Side-chain substitutions in a minibinder against a flavodoxin-like protein

The target was a flavodoxin-like domain-containing protein from Alphaproteobacteria.

Target sequence: MDSEKLLILVATMTGTALMAAEDIAEYCSENNIKTNIIEIDNIETNVLTDTKGPVLICSSTYGQGDVPDSAQEFYNKLKDLSPDLNHIRYALFGLGDMTYRDTFAYGGKKFSDLLDSLNATKIGDPFYHDASDGSLPEEVAVDWFANNIKEHI

Starting binder sequence: MSEKEKKEKKKEKLQKHAIKSYLYILEQSLKDQIRKGKSEEEALAVVEKIEADFKEAWDAENYNKYYQ

Predicted starting complex, target first:
């Protein structure tokens, strides 16, 4: 049923969070989990607030710990609207670079903090991938999803 | 699978990701330039910078900026 579809929201600068989302969606299709990937680029907040199923946030980090520019308007609109998100269950896959240790993966963390402040419920353990560690983000994302998130959805 | 084969497959995956990221960056740059009404000279300078950055990363075999 459409209410059980996993909504995957992507905030990305280099496309890496999108590639992670796409590989997770492929894994999902092989496991009878329906998904819908939406890049956060000039979208309305009701894409999130009206969703019935679980949500996965795949977000990179811009500059010294901010959301990507393409997602800034959506983040600000959601913060200003301050809807009650008690119906939302979400997981987070965050990207960062340990070169910026003080703000490592803060883009994803900013999304998570906002959703939590609006009463959303976190599912599973969030994951923060380090761009400098030599692993492929999309492979790590699928492994994390399979082992930590799939059982909740 | 030999260690040589594992290393070669990983290198191919890393390169494939970097190429996909480069194409994504080019696409987003095109959209941004159109939305902002950039002149031809300004648009070509941006594209040339993106191409130069990718070539530098490719030649150095250091793709970290494309994994963020």
């Amino acid at each position: 049923m459409d209410s059980e579809k996993l909504l995957i929201l992507v905030a990305t600068m280099t496309g890496t969070a999108l590639m992670a989302a796409e590989d997770i969606a492929e894994y999902c299709s092989e496991n009878n989990i329906k998904t819908n990937i939406i890049e956060i680029d000039n979208i309305e907040t009701n894409v999130l607030t009206d969703t019935k199923g679980p949500v996965l946030i795949c977000s990179s980090t811009y500059g010294q710990g901010d959301v990507p520019d393409s997602a800034q308007e959506f983040y600000n609109k959601l913060k200003d609207l301050s809807p009650d998100l008690n119906h939302i269950r979400y997981a987070l896959f965050g990207l960062g670079d340990m070169t910026y240790r003080d703000t490592f993966a803060y883009g994803g963390k900013k999304f998570s903090d906002l959703l939590d402040s609006l009463n959303a419920t976190k599912i599973g353990d969030p994951f923060y991938h380090d761009a400098s560690d030599g692993s492929l983000p999309e492979e790590v994302a699928v492994d994390w999803f399979a082992n930590n998130i799939k059982e909740h959805i | 699978m030999s260690e040589k084969e594992k290393k070669e497959k990983k290198k191919e995956k890393l390169q494939k990701h970097a190429i996909k990221s480069y194409l994504y960056i080019l696409e987003q740059s095109l959209k941004d330039q159109i939305r902002k009404g950039k002149s031809e000279e300004e648009a070509l300078a941006v594209v040339e910078k993106i191409e130069a950055d990718f070539k530098e990363a490719w030649d150095a075999e250091n793709y970290n900026k494309y994994y963020q």

All structures and binding effects described here were computed, and none is an experimental finding.

When introduced into the starting binder, S21N was predicted to impair binding severely. Ser21, in the first helix, lay against target Thr14 and hydrogen-bonded to its backbone. Asn21 kept that bond and added one to target Thr16, but lost the packing, while binder Lys10 and Gln68 each lost a hydrogen bond. The larger amide probably fitted poorly here. The starting design remained the parent sequence, meaning the best design so far.

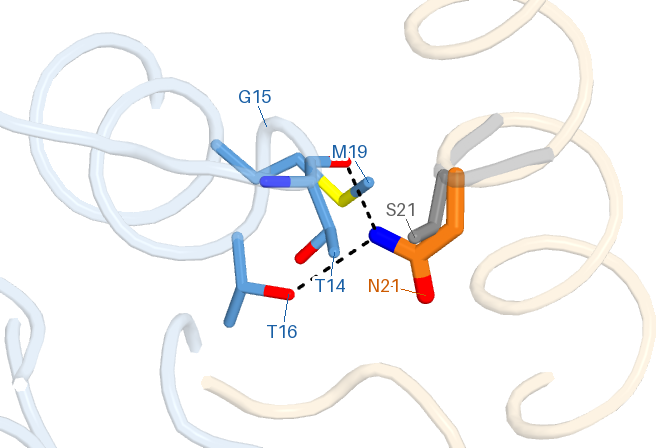
S21N near target Thr14, Gly15, Thr16 and Met19, with the old side chain gray, the new one orange and target residues blue. Throughout, dashed lines are the polar contacts of just the one model drawn; the text counts only contacts that most of the models share.

Y24H was examined next, and modelled binding was diminished by it. Tyr24, in the same helix, covered the target loop from Thr12 to Gly15, touched Leu18 and hydrogen-bonded to Glu39. His24 met only Thr14 and Gly15, its smaller ring apparently too short to span the site.

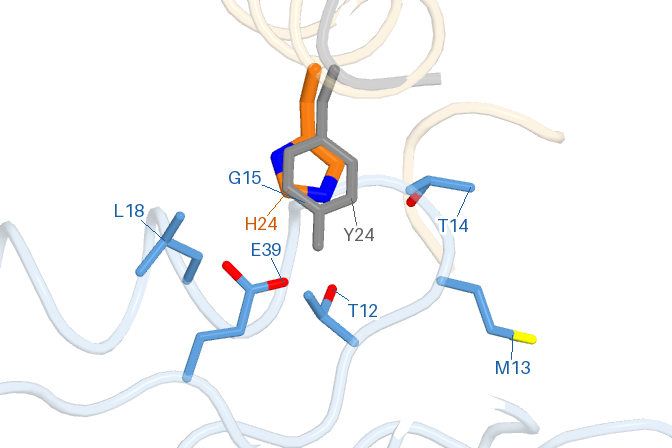
Y24H with target Thr12 to Gly15, Leu18 and Glu39.

If K20W, K65T and Q68T were made together, the binder was expected to bind far worse. Lys20 had rested on target Met19, Lys65 had grazed Thr14, and the terminal Gln68 had hydrogen-bonded to Asp97 and the Thr14 backbone. The mutant could not be placed reliably on the target, and no single substitution could be blamed.

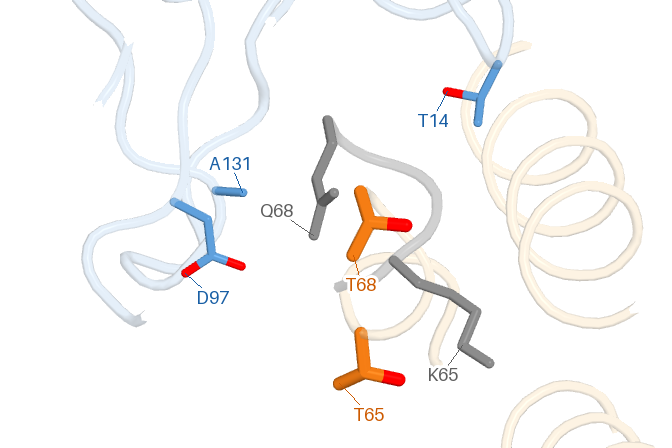
Q68T and K65T near target Thr14, Asp97 and Ala131.

With S21G, R35S and Y66F, the binder appeared in the prediction to bind much less tightly, and its position was uncertain. Glycine removed the Ser21 hydroxyl and tends to weaken helices, while serine could not replace the salt bridge from Arg35 to target Asp41. Tyr66 had bonded to target Thr16 through its backbone, which phenylalanine could in principle still do.

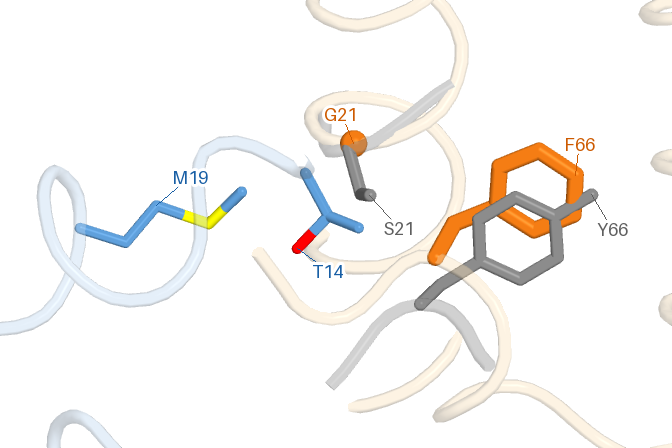
S21G and Y66F, laid onto the parent pose, near target Thr14 and Met19.

Once K13I was made, the modelled binder gripped the target far more loosely than the parent sequence did. Lys13, in the first helix, laid its hydrocarbon stem against target Leu136 and paired its charge with Glu139. Isoleucine offered only hydrocarbon, and the lack of any dependable arrangement for this mutant suggested that the charge or reach of lysine mattered.

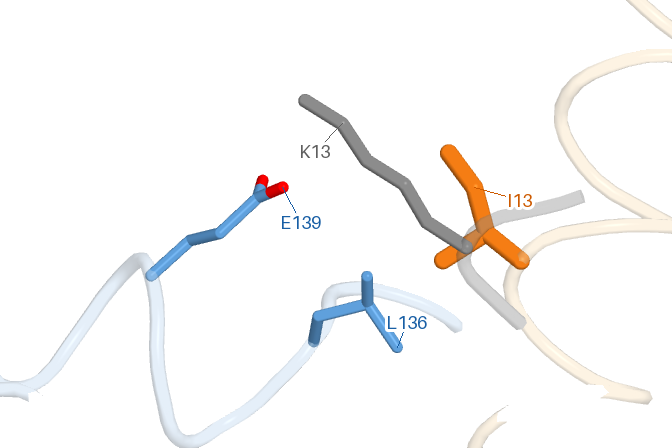
K13I beside target Leu136 and Glu139.

Y24W, compared with the parent sequence, was predicted to reduce affinity. Trp24 still covered target Thr12 to Gly15, and binder Tyr67 gained a contact with target Pro137. Like histidine, however, tryptophan lost both Leu18 and the bond to Glu39, implying that the shape and hydroxyl of tyrosine counted for more than ring size.

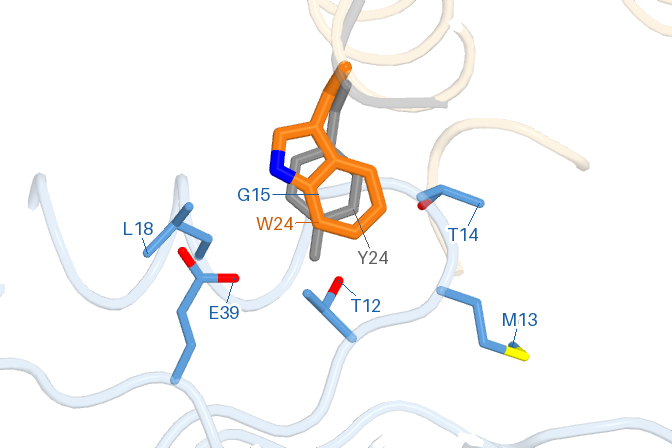
Y24W with target Thr12 to Gly15, Leu18 and Glu39.

When introduced together, H17E, S21N and Y24K greatly impaired predicted binding. His17, in the first helix, had hydrogen-bonded to target Thr16 and Glu138 while nestling against Met19 and Pro137. Glu17 made no lasting contact, perhaps repelled by Glu138. The binder settled in a different orientation, with Asn21 bonded to target Tyr100 and Lys24 paired with Asp97, but these new partners evidently did not make up for the old.

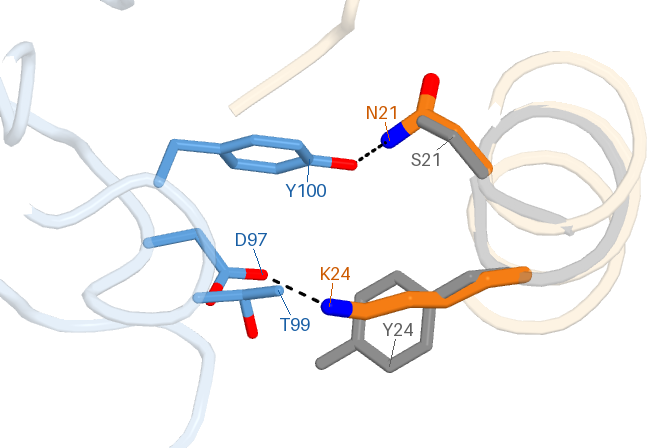
Y24K and S21N, with the parent binder laid onto the new pose, near target Asp97, Thr99 and Tyr100.

The next mutant combined K10E, K13E and K20E, and computed binding was sharply diminished. The three lysines had respectively bonded to the target Gly134 backbone, paired with Glu139 and leaned on Met19. No convincing complex emerged. Repulsion was a plausible cause, since the target presents Glu138 and Glu139 to this stretch of helix.

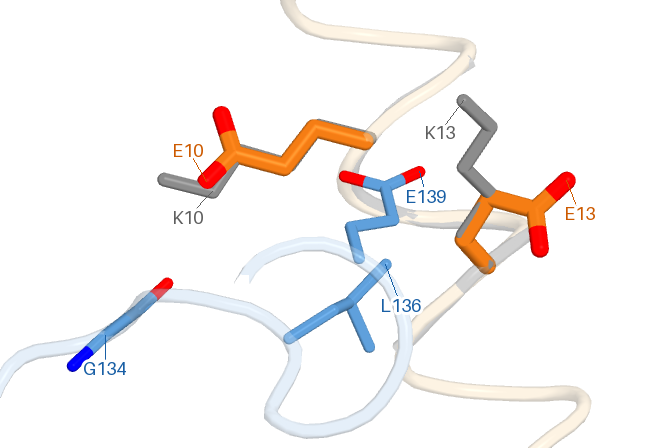
K13E and K10E, laid onto the parent pose, near target Gly134, Leu136 and Glu139.

If H17F alone was made, the binder was expected to bind much worse. Phenylalanine kept a flat ring but lacked the nitrogens through which His17 bonded to target Thr16 and Glu138. The model found no settled placement, suggesting that this site required polar atoms as well as packing.

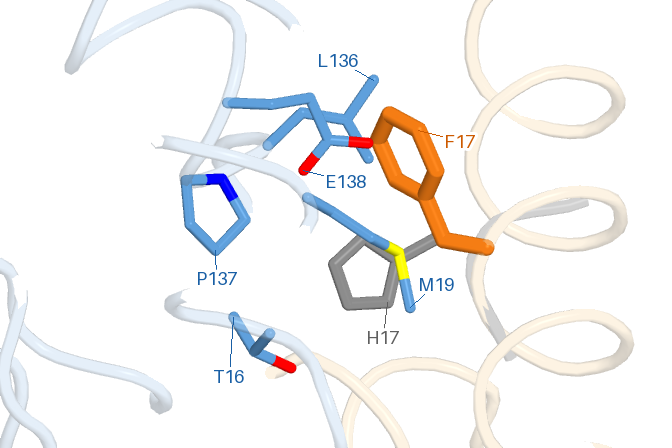
H17F, laid onto the parent pose, with target Thr16, Met19 and Leu136 to Glu138.

With K13E, L14K and K20E, the modelled binder appeared to bind far less tightly, again without a well-defined orientation. Leu14 had shared target Leu136 with Lys13. The mutant put a charge on that nonpolar contact, set an acid opposite target Glu139 and replaced the lysine lying on Met19. Any of these could have contributed.

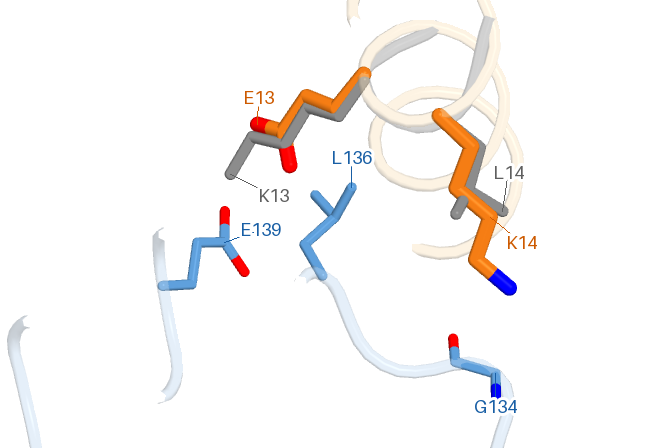
L14K and K13E, laid onto the parent pose, near target Gly134, Leu136 and Glu139.

Once K10Q, S21E and N64L were made, the binder was predicted to grip much more loosely than the parent sequence. Lys10 had bonded to target Gly134, and Asn64, in the third helix, had only skimmed Ala131 and Ser132. A long, charged glutamate may have crowded the place of Ser21 beside target Thr14, although the modelled complex was too uncertain to show this.

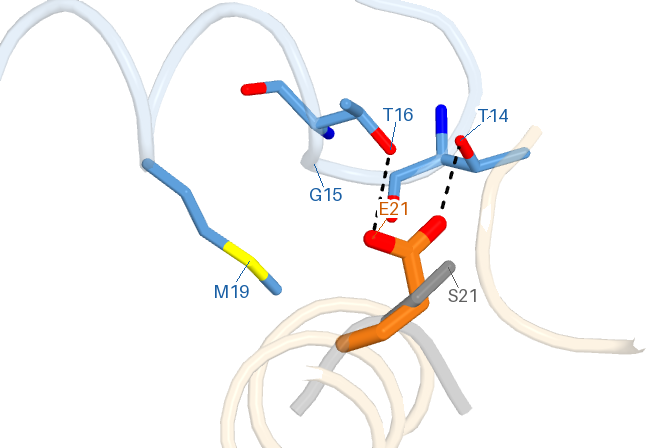
S21E near target Thr14, Gly15, Thr16 and Met19.

Y67R was predicted to reduce affinity relative to the parent sequence. Tyr67, in the third helix, had rested on target Ala131. Arg67 hydrogen-bonded to the backbones of Ala131 and Ser135 and touched Gly134, but binder His17 lost contact with target Pro137. The new bonds may not have repaid that loss and the cost of drawing a charged group out of water.

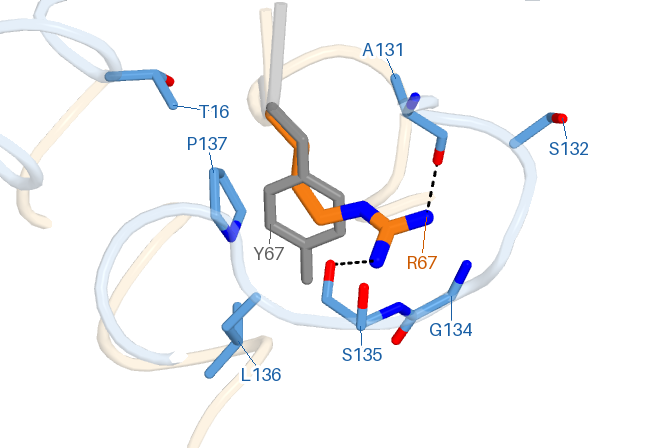
Y67R with target Thr16, Ala131, Ser132 and Gly134 to Pro137.

When introduced at the same position, Y67L improved predicted binding. Leu67 retained target Ala131 and also reached Gly134 and Pro137, so a compact aliphatic side chain seemed to suit this largely nonpolar patch better than tyrosine or arginine. Binder Lys10 lost its bond to Gly134, which was apparently dispensable. This mutant became the parent sequence.

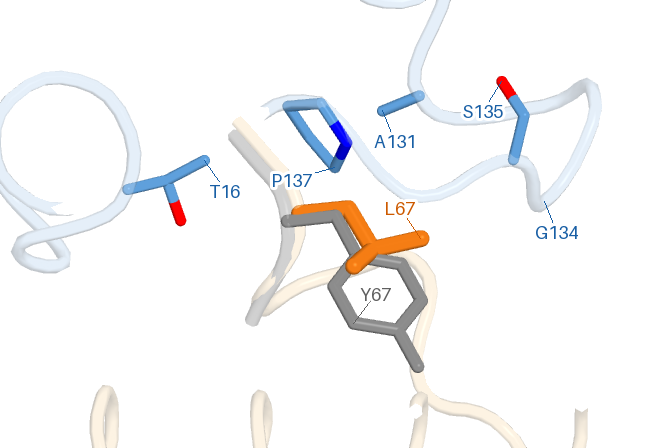
Y67L with target Thr16, Ala131, Gly134, Ser135 and Pro137.

K10L, E51K and K65Y were then examined together, and modelled binding was enhanced by them. Tyr65 settled against target Thr14, which Lys65 had only brushed. Leu10 stayed at the fringe, like the lysine before it, and position 51, in the second helix, had no lasting target contact either way. Elsewhere, binder Lys31 gained a salt bridge to target Asp41 and Asn64 closed onto Ser132, while Ser21 lost its packing against Thr14 and Leu67 drew away from Gly134. The ring of Tyr65 may have helped, as might the added positive charge against an acidic target, but neither was tested alone. All three substitutions passed into the parent sequence.

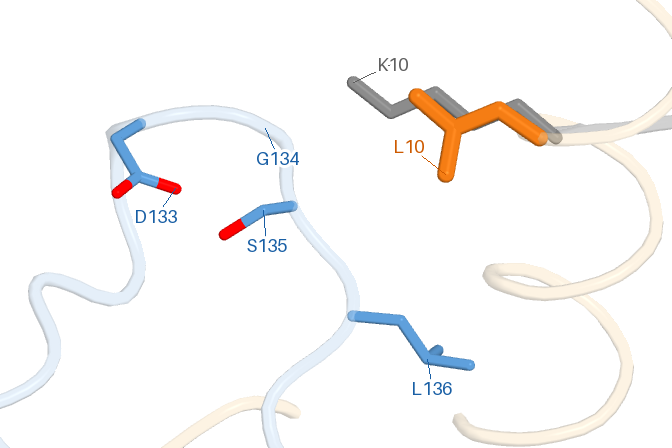
K10L near target Asp133, Gly134, Ser135 and Leu136.

If L10H, L14F and H17F were made in this new parent, the binder was expected to bind far worse. His10 bonded to the target Gly134 backbone, and Phe14 extended the Leu136 contact to Gly134 and Ser135. Phe17 touched the same residues as His17 but gave up the hydrogen bonds to target Thr16 and Glu138. The new contacts of binder Lys31 and Asn64 also disappeared. The result agreed with that of H17F alone, though the other substitutions may have shared the blame.

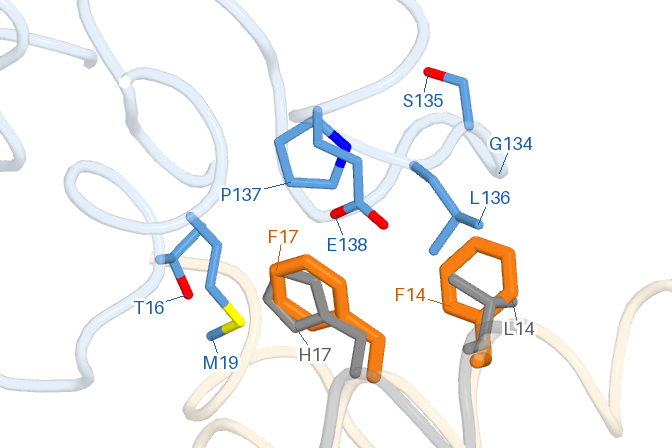
H17F and L14F with target Thr16, Met19 and Gly134 to Glu138.

With L10Y, H17W and Y66N, the binder appeared in the model to bind much less tightly and had no trustworthy placement. Leu10 had been peripheral, and Tyr66 had bonded to target Thr16 through its backbone. Tryptophan was probably too bulky to reproduce the two hydrogen bonds of His17, but its effect was not isolated.

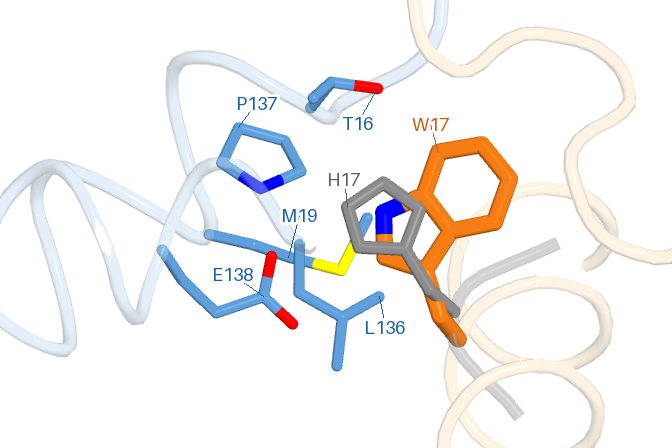
H17W with target Thr16, Met19 and Leu136 to Glu138.

The best design overall carried K10L, E51K, K65Y and Y67L. It was predicted to bind far better than the starting binder, with a confidently modelled interface.

Final binder sequence: MSEKEKKEKLKEKLQKHAIKSYLYILEQSLKDQIRKGKSEEEALAVVEKIKADFKEAWDAENYNYYLQ

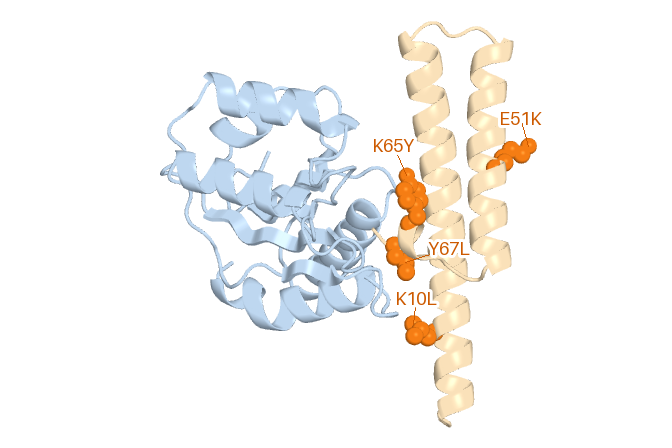
The final complex, with the target pale blue, the binder pale orange and side chains that differ from the start as orange spheres.

The predictions favored a first helix that combined packing with well-placed polar groups: lysine at 13 for target Leu136 and Glu139, histidine at 17 for Thr16 and Glu138, a small serine at 21 for the Thr14 backbone, and tyrosine at 24 for the Thr12 to Gly15 loop, Leu18 and Glu39. Around these, binder Leu14, Lys20 and Ile25 covered target Leu136, Met19 and Thr14 respectively, and Lys31 and Arg35 paired with Asp41, although none was tested singly.

At the binder's C-terminal end, the predictions favored leucine at 67 against target Ala131 and Pro137 and, less certainly, tyrosine at 65 against Thr14, with the backbones of residues 66 and 68 bonding to Thr16 and Thr14. They disfavored acidic residues facing target Glu138 and Glu139, purely nonpolar side chains at 13 or 17, larger ones at 21, other rings at 24 and arginine at 67. New hydrogen bonds did not raise predicted affinity when they came at the expense of these contacts.